A small helical binder for this gammaproteobacterial GST C-terminal domain-containing protein faces a chemically mixed site, where aliphatic and aromatic side chains lie among carboxylates and exposed backbone. It has to cover the nonpolar surface while leaving polar groups either a partner or access to water.

Target sequence: MFFEQYSHEPFIAVARFINKYLGLPAERIEEYHNLQSKGHKALSIMDKALVEHDYLVGNELTIADIALYAYTHVAEEGGFDLKLYPNIQAWCQRIREYSGYLDMI

Starting binder sequence: SIRGTVKIAIRTIEKYLRKNPGKDTKEVKKMKKKLEKALKAGDPKKMERIIMSPERQYVMDIQMQ

Here is the predicted structure of the unmutated complex.
């Protein structure tokens, strides 16, 4: 069984592909808007969960955070306005800062 | 940067392996090996590919929680 709570990654990835790499062709616009709707619903759930924790499972980084970060941090390339999700922005910033620290050592 | 993100991924995998010594971890170890190889080679496109496509392996590990 899939974790529906954290299933927005496929919607974000496909929306990003349609928008960034295909240039939003006319025959894919209805699909794109459906992905926007589903992606925003999933992002809203994730944003609310991050009020309670610094990371997805709790206050400690796990494999789940890295898997989701891989697509979430470039979600704006798929047309998702992350300004709507301040806790997701903070989460991305925490991971980005740690990534930058490790890159320096 | 992608190099730093790969280092995070490796560290989370190492922590998972320490916490789960008796578990079947073949796919997690395989991903760690791929990430380490890409990091050593300094190949940012390969690092991105591995990071961008780990969902199925990680989903299975998450579901085992």
């Amino acid at each position: 069984m899939f974790f529906e709570q954290y299933s927005h990654e496929p919607f974000i990835a496909v929306a990003r592909f349609i928008n960034k790499y295909l240039g939003l062709p006319a025959e894919r616009i209805e699909e794109y808007h459906n992905l926007q709707s589903k992606g925003h619903k999933a992002l809203s759930i994730m944003d609310k969960a991050l009020v309670e924790h610094d990371y997805l499972v709790g206050n400690e980084l796990t494999i789940a955070d890295i898997a989701l970060y891989a697509y979430t941090h470039v979600a704006e390339e798929g047309g998702f306005d992350l300004k709507l999700y301040p806790n997701i922005q903070a989460w991305c910033q925490r991971i980005r800062e740690y990534s930058g620290y490790l890159d320096m050592i | 940067s992608i190099r730093g993100t790969v280092k995070i991924a490796i560290r989370t995998i190492e922590k998972y392996l320490r916490k789960n010594p008796g578990k079947d971890t073949k796919e997690v170890k395989k991903m760690k090996k791929k990430l380490e190889k890409a990091l050593k080679a300094g190949d940012p496109k390969k690092m991105e590919r591995i990071i961008m496509s780990p969902e199925r392996q990680y989903v299975m590990d998450i579901q085992m929680q």

All structures and all gains or losses in binding described here are computed, and none has been checked by experiment. Each mutant is made from the best design so far and compared with it, and mutations always refer to the binder.

## Mutant 1: I13L

Ile13, in the binder's first helix, has no steady contact with the target. Replacing it with leucine is predicted to improve binding, and I13L is carried forward. Leu13 finds no steady partner in this model either, so the contacts do not explain the gain. Leucine's greater preference for helices may contribute.

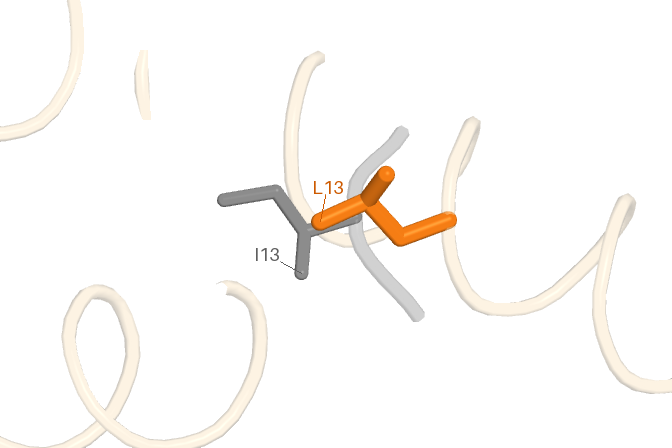
I13L is shown with the old side chain in gray and the new in orange; target residues, blue in close-ups, are too distant to appear here. Only one of the repeated predictions is pictured each time, with dashes for its possible hydrogen bonds; some don't hold up in repeat predictions, and the text doesn't count them.

## Mutant 2: I8L, R11S, K15V

Along helix 1, Ile8 rests against the target's Ile66, Tyr98, Ser99 and Leu102. Arg11 hydrogen-bonds to target Tyr98 and touches Leu102, while Lys15 forms a salt bridge with target Glu60. The mutant ranks lower and is set aside. Leu8 keeps similar nonpolar packing, but Ser11 and Val15 make no steady contact, and the binder's N-terminal end loses backbone hydrogen bonds to target Ser99 and Asp103. Lost polar contacts may be responsible, though no single mutation can be blamed.

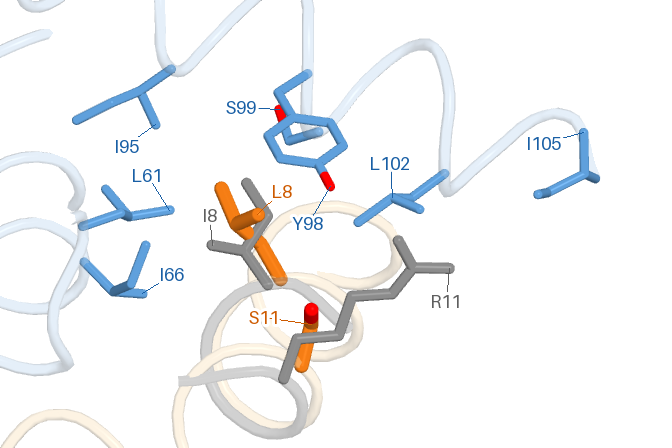
I8L and R11S are shown with target residues including Leu61, Ile66, Tyr98 and Leu102.

## Mutant 3: T12L

Thr12 in helix 1 lies against Leu61 and Thr62 in a target loop. Leucine is predicted to be tolerated, with no clear gain, so threonine stays. Leu12 also reaches target Ile63, but other contacts disappear, including binder Lys19's salt bridge to target Glu60. These changes may cancel.

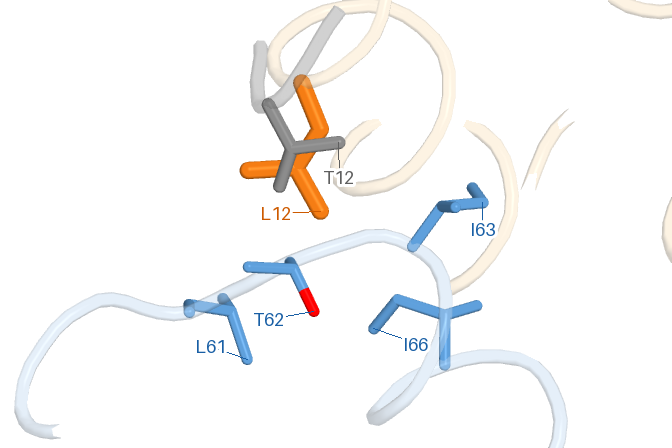
T12L appears beside target Leu61, Thr62, Ile63 and Ile66.

## Mutant 4: R11H

This mutation changes only Arg11, the partner of target Tyr98 and Leu102. Predicted affinity decreases sharply, and arginine is retained. The complex cannot be modelled reliably, leaving no new contacts to inspect. Histidine is shorter and mostly uncharged, so it probably cannot reproduce arginine's combination of packing and hydrogen bonding at a distance.

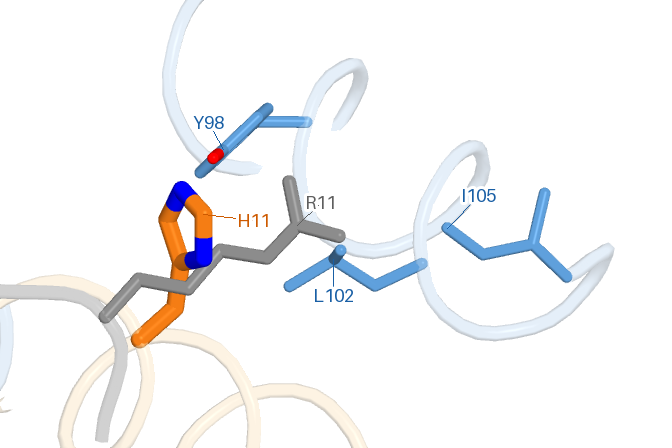
R11H is drawn with target Tyr98, Leu102 and Ile105.

## Mutant 5: K7T, R11W, K15A

Lys7 in helix 1 lies along target Leu102 and hydrogen-bonds to its backbone. It is replaced together with Arg11 and Lys15, which engage target Tyr98 and Glu60 respectively. The combination is predicted to be severely damaging and is dropped. No trustworthy bound arrangement emerges. Given R11H, losing Arg11 could be enough, although the other mutations may contribute.

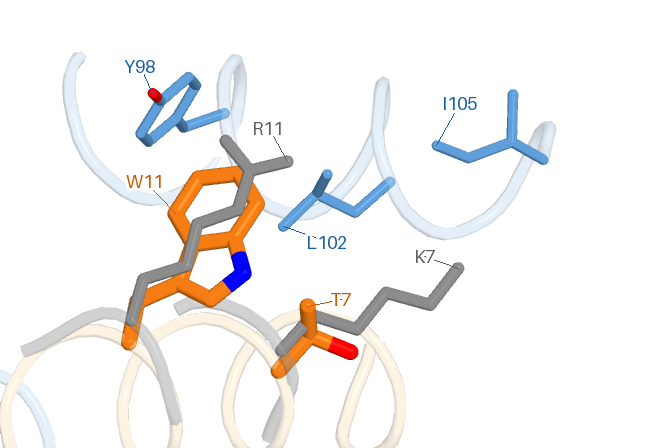
R11W and K7T appear with target Tyr98, Leu102 and Ile105.

## Mutant 6: M60A

Met60, in helix 4, contacts the target's Ile63 and Ala64. With alanine here the modelled interaction gets stronger, and M60A is kept. Ala60 touches target Phe3 and Ala64, while target Ile63 gains the binder's Ala9, Ile51 and Arg56 as neighbours and loses its Gln63. The small side chain seems to let the surrounding helices settle more closely around Ile63.

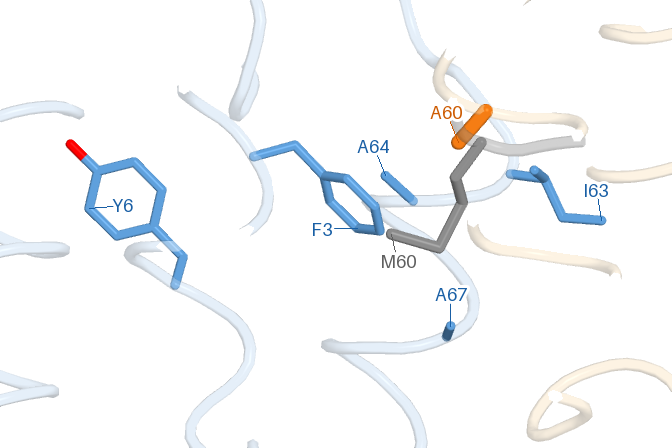
M60A is shown among target Phe3, Tyr6, Ile63, Ala64 and Ala67.

## Mutant 7: M52H

In helix 3, Met52 leans on target Ala67 and Tyr71. Histidine is predicted to impair binding and is not adopted. His52 keeps only the Tyr71 contact, and binder Ile51 separates from target Ile63. A rigid, polar ring may fit this patch less well than a flexible methionine.

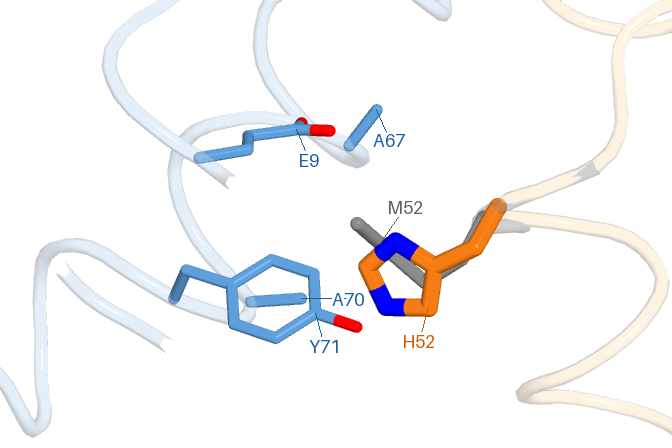
M52H is drawn beside target Glu9, Ala67, Ala70 and Tyr71.

## Mutant 8: S1L, R11K, R56K

The N-terminal Ser1 hydrogen-bonds to target Ser99 and Asp103, and Arg11 to target Tyr98. Arg56 in helix 4 pairs with target Glu9 and lies over Ile63 and Ala67. This mutant ranks far lower and is discarded. Leu1 touches target Arg96 but loses the Asp103 bond, Lys11 retains only Leu102, and Lys56 only Ala67. The effects cannot be separated, but lysine's matching charge does not preserve arginine's polar contacts here.

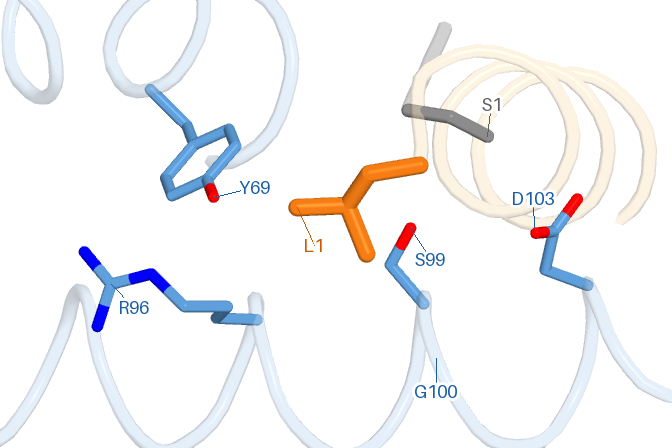
S1L appears with target residues including Arg96, Ser99 and Asp103.

## Mutant 9: R56L, Q57L, M64F

All these positions lie in helix 4. Arg56 contacts target Glu9, Ile63 and Ala67, Gln57 meets target Phe3, and Met64 meets target Val57. Predicted affinity increases, and all three mutations are carried forward. Leu56 gives up the salt bridge but keeps Ile63 and Ala67, Leu57 stays on Phe3, and Phe64 spreads across target Phe2, Val57 and Ala64. Better burial of nonpolar surface is a plausible reason, with the credit belonging to the set.

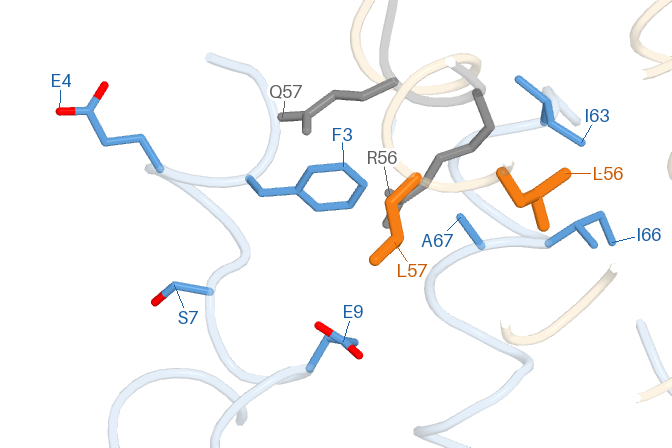
R56L and Q57L are shown with target residues including Phe3, Glu9, Ile63 and Ala67.

## Mutant 10: I8W, K15H, K19H

Ile8 now nestles among target Leu61, Ile66, Tyr98 and Ser99, while Lys15 and Lys19, further along helix 1, pair with target Glu60. The mutations are predicted to impair binding severely, and none is kept. The binder's placement becomes uncertain. Tryptophan is probably too bulky for the space around position 8, though removing the lysines may add to the cost.

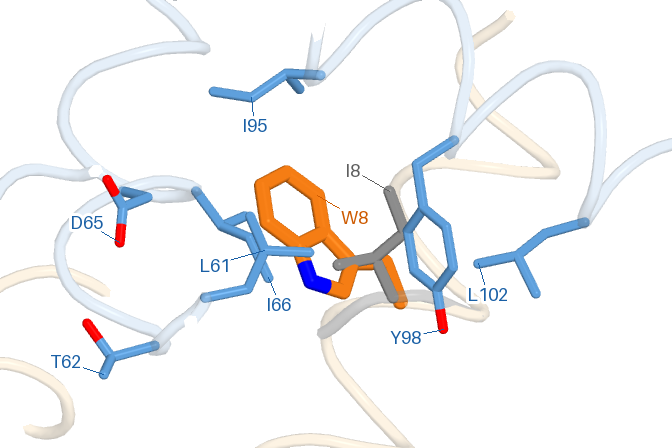
I8W is drawn among target residues including Leu61, Ile66, Ile95 and Tyr98.

## Mutant 11: T12M, M52N, F64R

Thr12 touches target Leu61, Thr62 and Ile63. Met52 now sits against target Ala70 and Tyr71, with a backbone hydrogen bond to the latter, and Phe64 covers target Phe2, Val57 and Ala64. The mutant ranks about level with the best design so far, which stays. Met12 keeps the same partners, Asn52 only grazes the target, and Arg64 retains just Phe2. New contacts from binder Ile8 and Lys15 may compensate, but neither Met52 nor Phe64 appears indispensable.

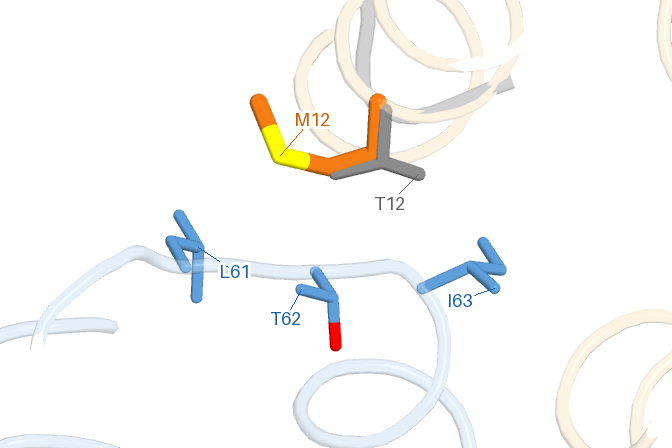
T12M appears next to target Leu61, Thr62 and Ile63.

## Mutant 12: T12L

T12L returns with helix 4 altered and Thr12 already touching target Ile63 as well as Leu61 and Thr62. Predicted affinity is essentially unchanged, so Thr12 remains. Leu12 contacts only Leu61 and Thr62, and binder Lys19 again loses its salt bridge. The extra nonpolar bulk seems to find nothing useful to cover.

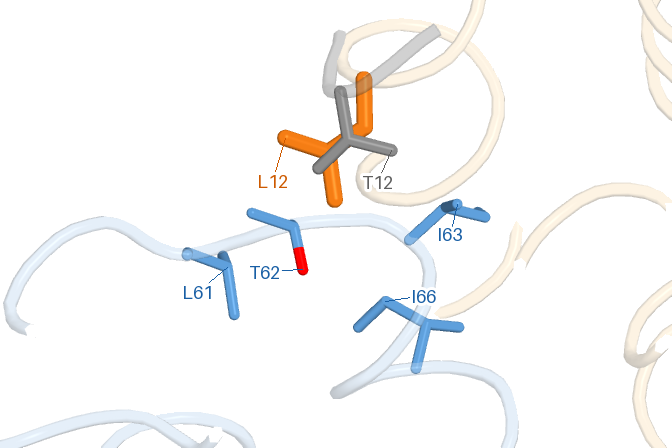
T12L is shown against target Leu61, Thr62, Ile63 and Ile66.

## Mutant 13: D61V

Asp61 in helix 4 rests on target Phe3. Valine is predicted to be tolerated without benefit and is not taken up. Val61 merely brushes target Phe3 and Tyr6, and binder Leu57 leaves Phe3, while Leu56 and Phe64 gain target Ile66 and Thr62 respectively. Packing appears to be redistributed without improving.

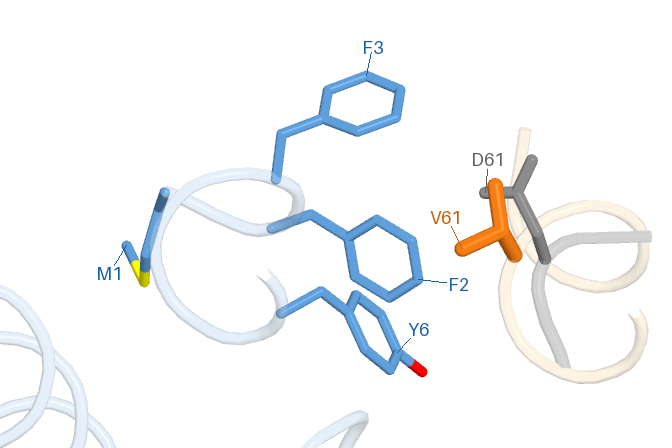
D61V is drawn with target Met1, Phe2, Phe3 and Tyr6.

## Mutant 14: T12L, K15E, K33R

Thr12 lies on target Leu61 through Ile63, Lys15 pairs with target Glu60, and Lys33 in helix 2 has no steady target partner. The modelled interaction is about as strong as before, and the mutations are left behind. Leu12 touches Leu61 and Thr62, while Glu15 and Arg33 make no lasting contact. Binder Lys19 also lets go of Glu60, suggesting that these salt bridges add little, perhaps because water competes for the charges.

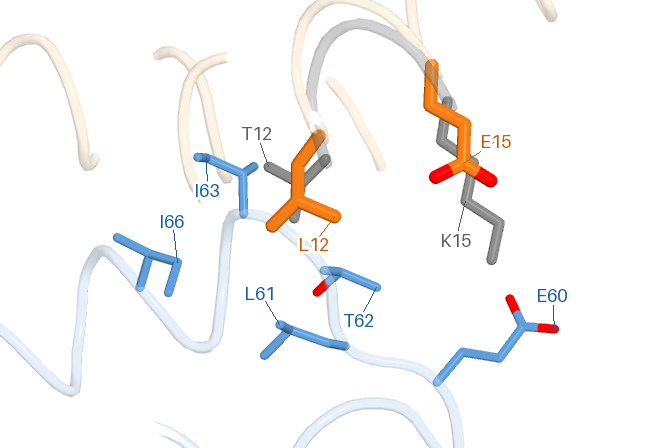
T12L and K15E appear with target residues including Glu60, Leu61 and Thr62.

## Mutant 15: R3Y

Near the start of helix 1, Arg3 lies against target Asp103 and hydrogen-bonds to its backbone. The tyrosine mutant ranks about the same, so arginine stays. Tyr3 makes only glancing contact with Asp103, and helix 4 loses some packing against target Phe2 and Phe3. The contacts do not explain why these losses cost so little.

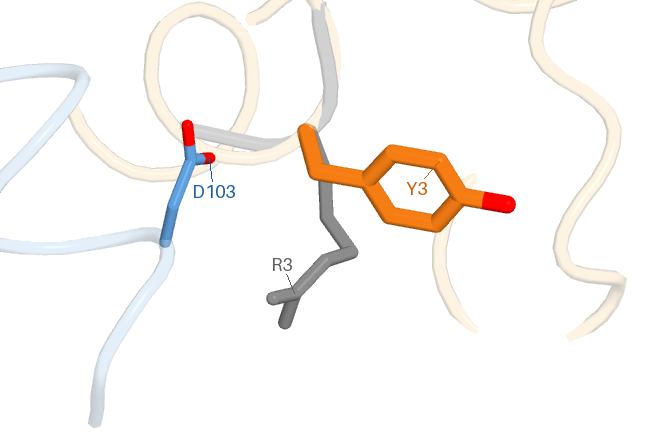
R3Y is shown beside target Asp103.

## Mutant 16: L56Y

Leu56 in helix 4 sits on target Ile63 and Ala67. With tyrosine the modelled interaction gets much weaker, and leucine is retained. Tyr56 exchanges Ile63 for target Ile66, binder Ala60 leaves target Ala64, and binder Ser1 and Gly4 lose backbone hydrogen bonds to target Asp103. Since the long but flexible arginine also fitted here, the likely problem is a broad, rigid ring that shifts the binder's seating.

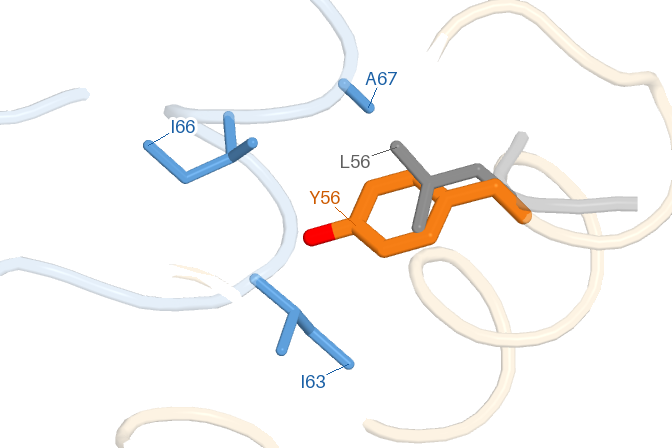
L56Y is drawn against target Ile63, Ile66 and Ala67.

## Mutant 17: T12L, K15E, K34L

Thr12, beside target Leu61 through Ile63, and Lys15, paired with target Glu60, now change along with Lys34, a helix 2 residue without steady target contact. The combination is predicted to be tolerated but does not displace the best design so far. Leu12 keeps Leu61 and Thr62, and neither Glu15 nor Leu34 engages the target. The salt bridges to Glu60 are lost again, supporting the view that they are dispensable.

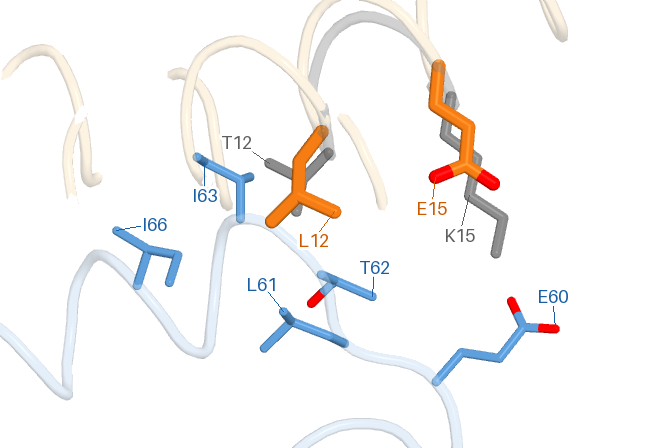
T12L and K15E are shown near target Glu60, Leu61, Thr62, Ile63 and Ile66.

## Mutant 18: A9K

Ala9 in helix 1 only skims target Ile63 and Ile66. Lysine is predicted to be highly damaging, so alanine stays. No dependable model of the complex results. Alanine's light contact probably conceals a tight space, where lysine would crowd the interface and bury a charge against nonpolar side chains.

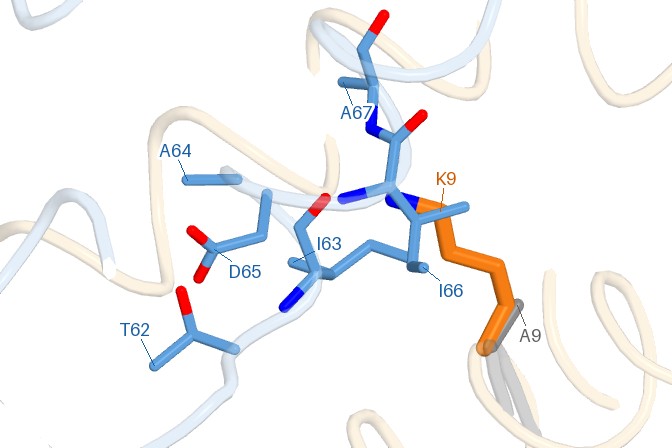
A9K, laid onto the earlier design's pose, is shown with target residues including Ile63, Asp65 and Ile66.

## The design and its site

The best design overall is mutant 9, which carries I13L, R56L, Q57L, M60A and M64F. It ranks far higher than the start, and its interface is predicted with confidence.

Final binder sequence: SIRGTVKIAIRTLEKYLRKNPGKDTKEVKKMKKKLEKALKAGDPKKMERIIMSPELLYVADIQFQ

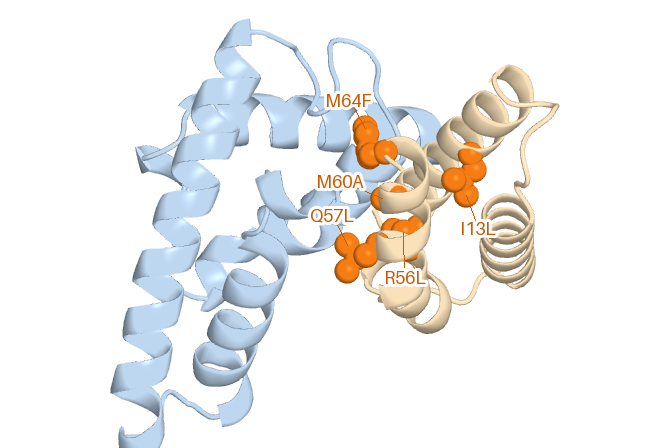
The final complex is shown with the target in pale blue, the binder in pale orange and the side chains that differ from the start as orange spheres.

The predictions favor a binder that packs closely around the target's Ile63, Ala64, Ile66 and Ala67 and hydrogen-bonds along its Tyr98 to Asp103 stretch. In helix 1, that means arginine at position 11 for target Tyr98 and Leu102, since every mutant lacking it ranks lower. It also means a small residue at 9, leucine at 13 (which touches target Ile63 in the final model) and probably a medium aliphatic side chain at 8. Binder Ser1, Gly4, Thr5 and Lys7 supply further hydrogen bonds, though none is tested alone.

In helix 4, the predictions favor alanine at 60 and, as a group, leucines at 56 and 57 with phenylalanine at 64, extending nonpolar coverage to target Phe2, Phe3 and Val57. In helix 3, methionine is preferred to histidine at 52. Binder positions 3, 12, 15 and 61 look permissive, and salt bridges to target Glu9 or Glu60 appear optional. The changes to avoid are replacing Arg11, placing a long charged side chain at 9, and introducing a large aromatic ring at 56 or, less certainly, at 8.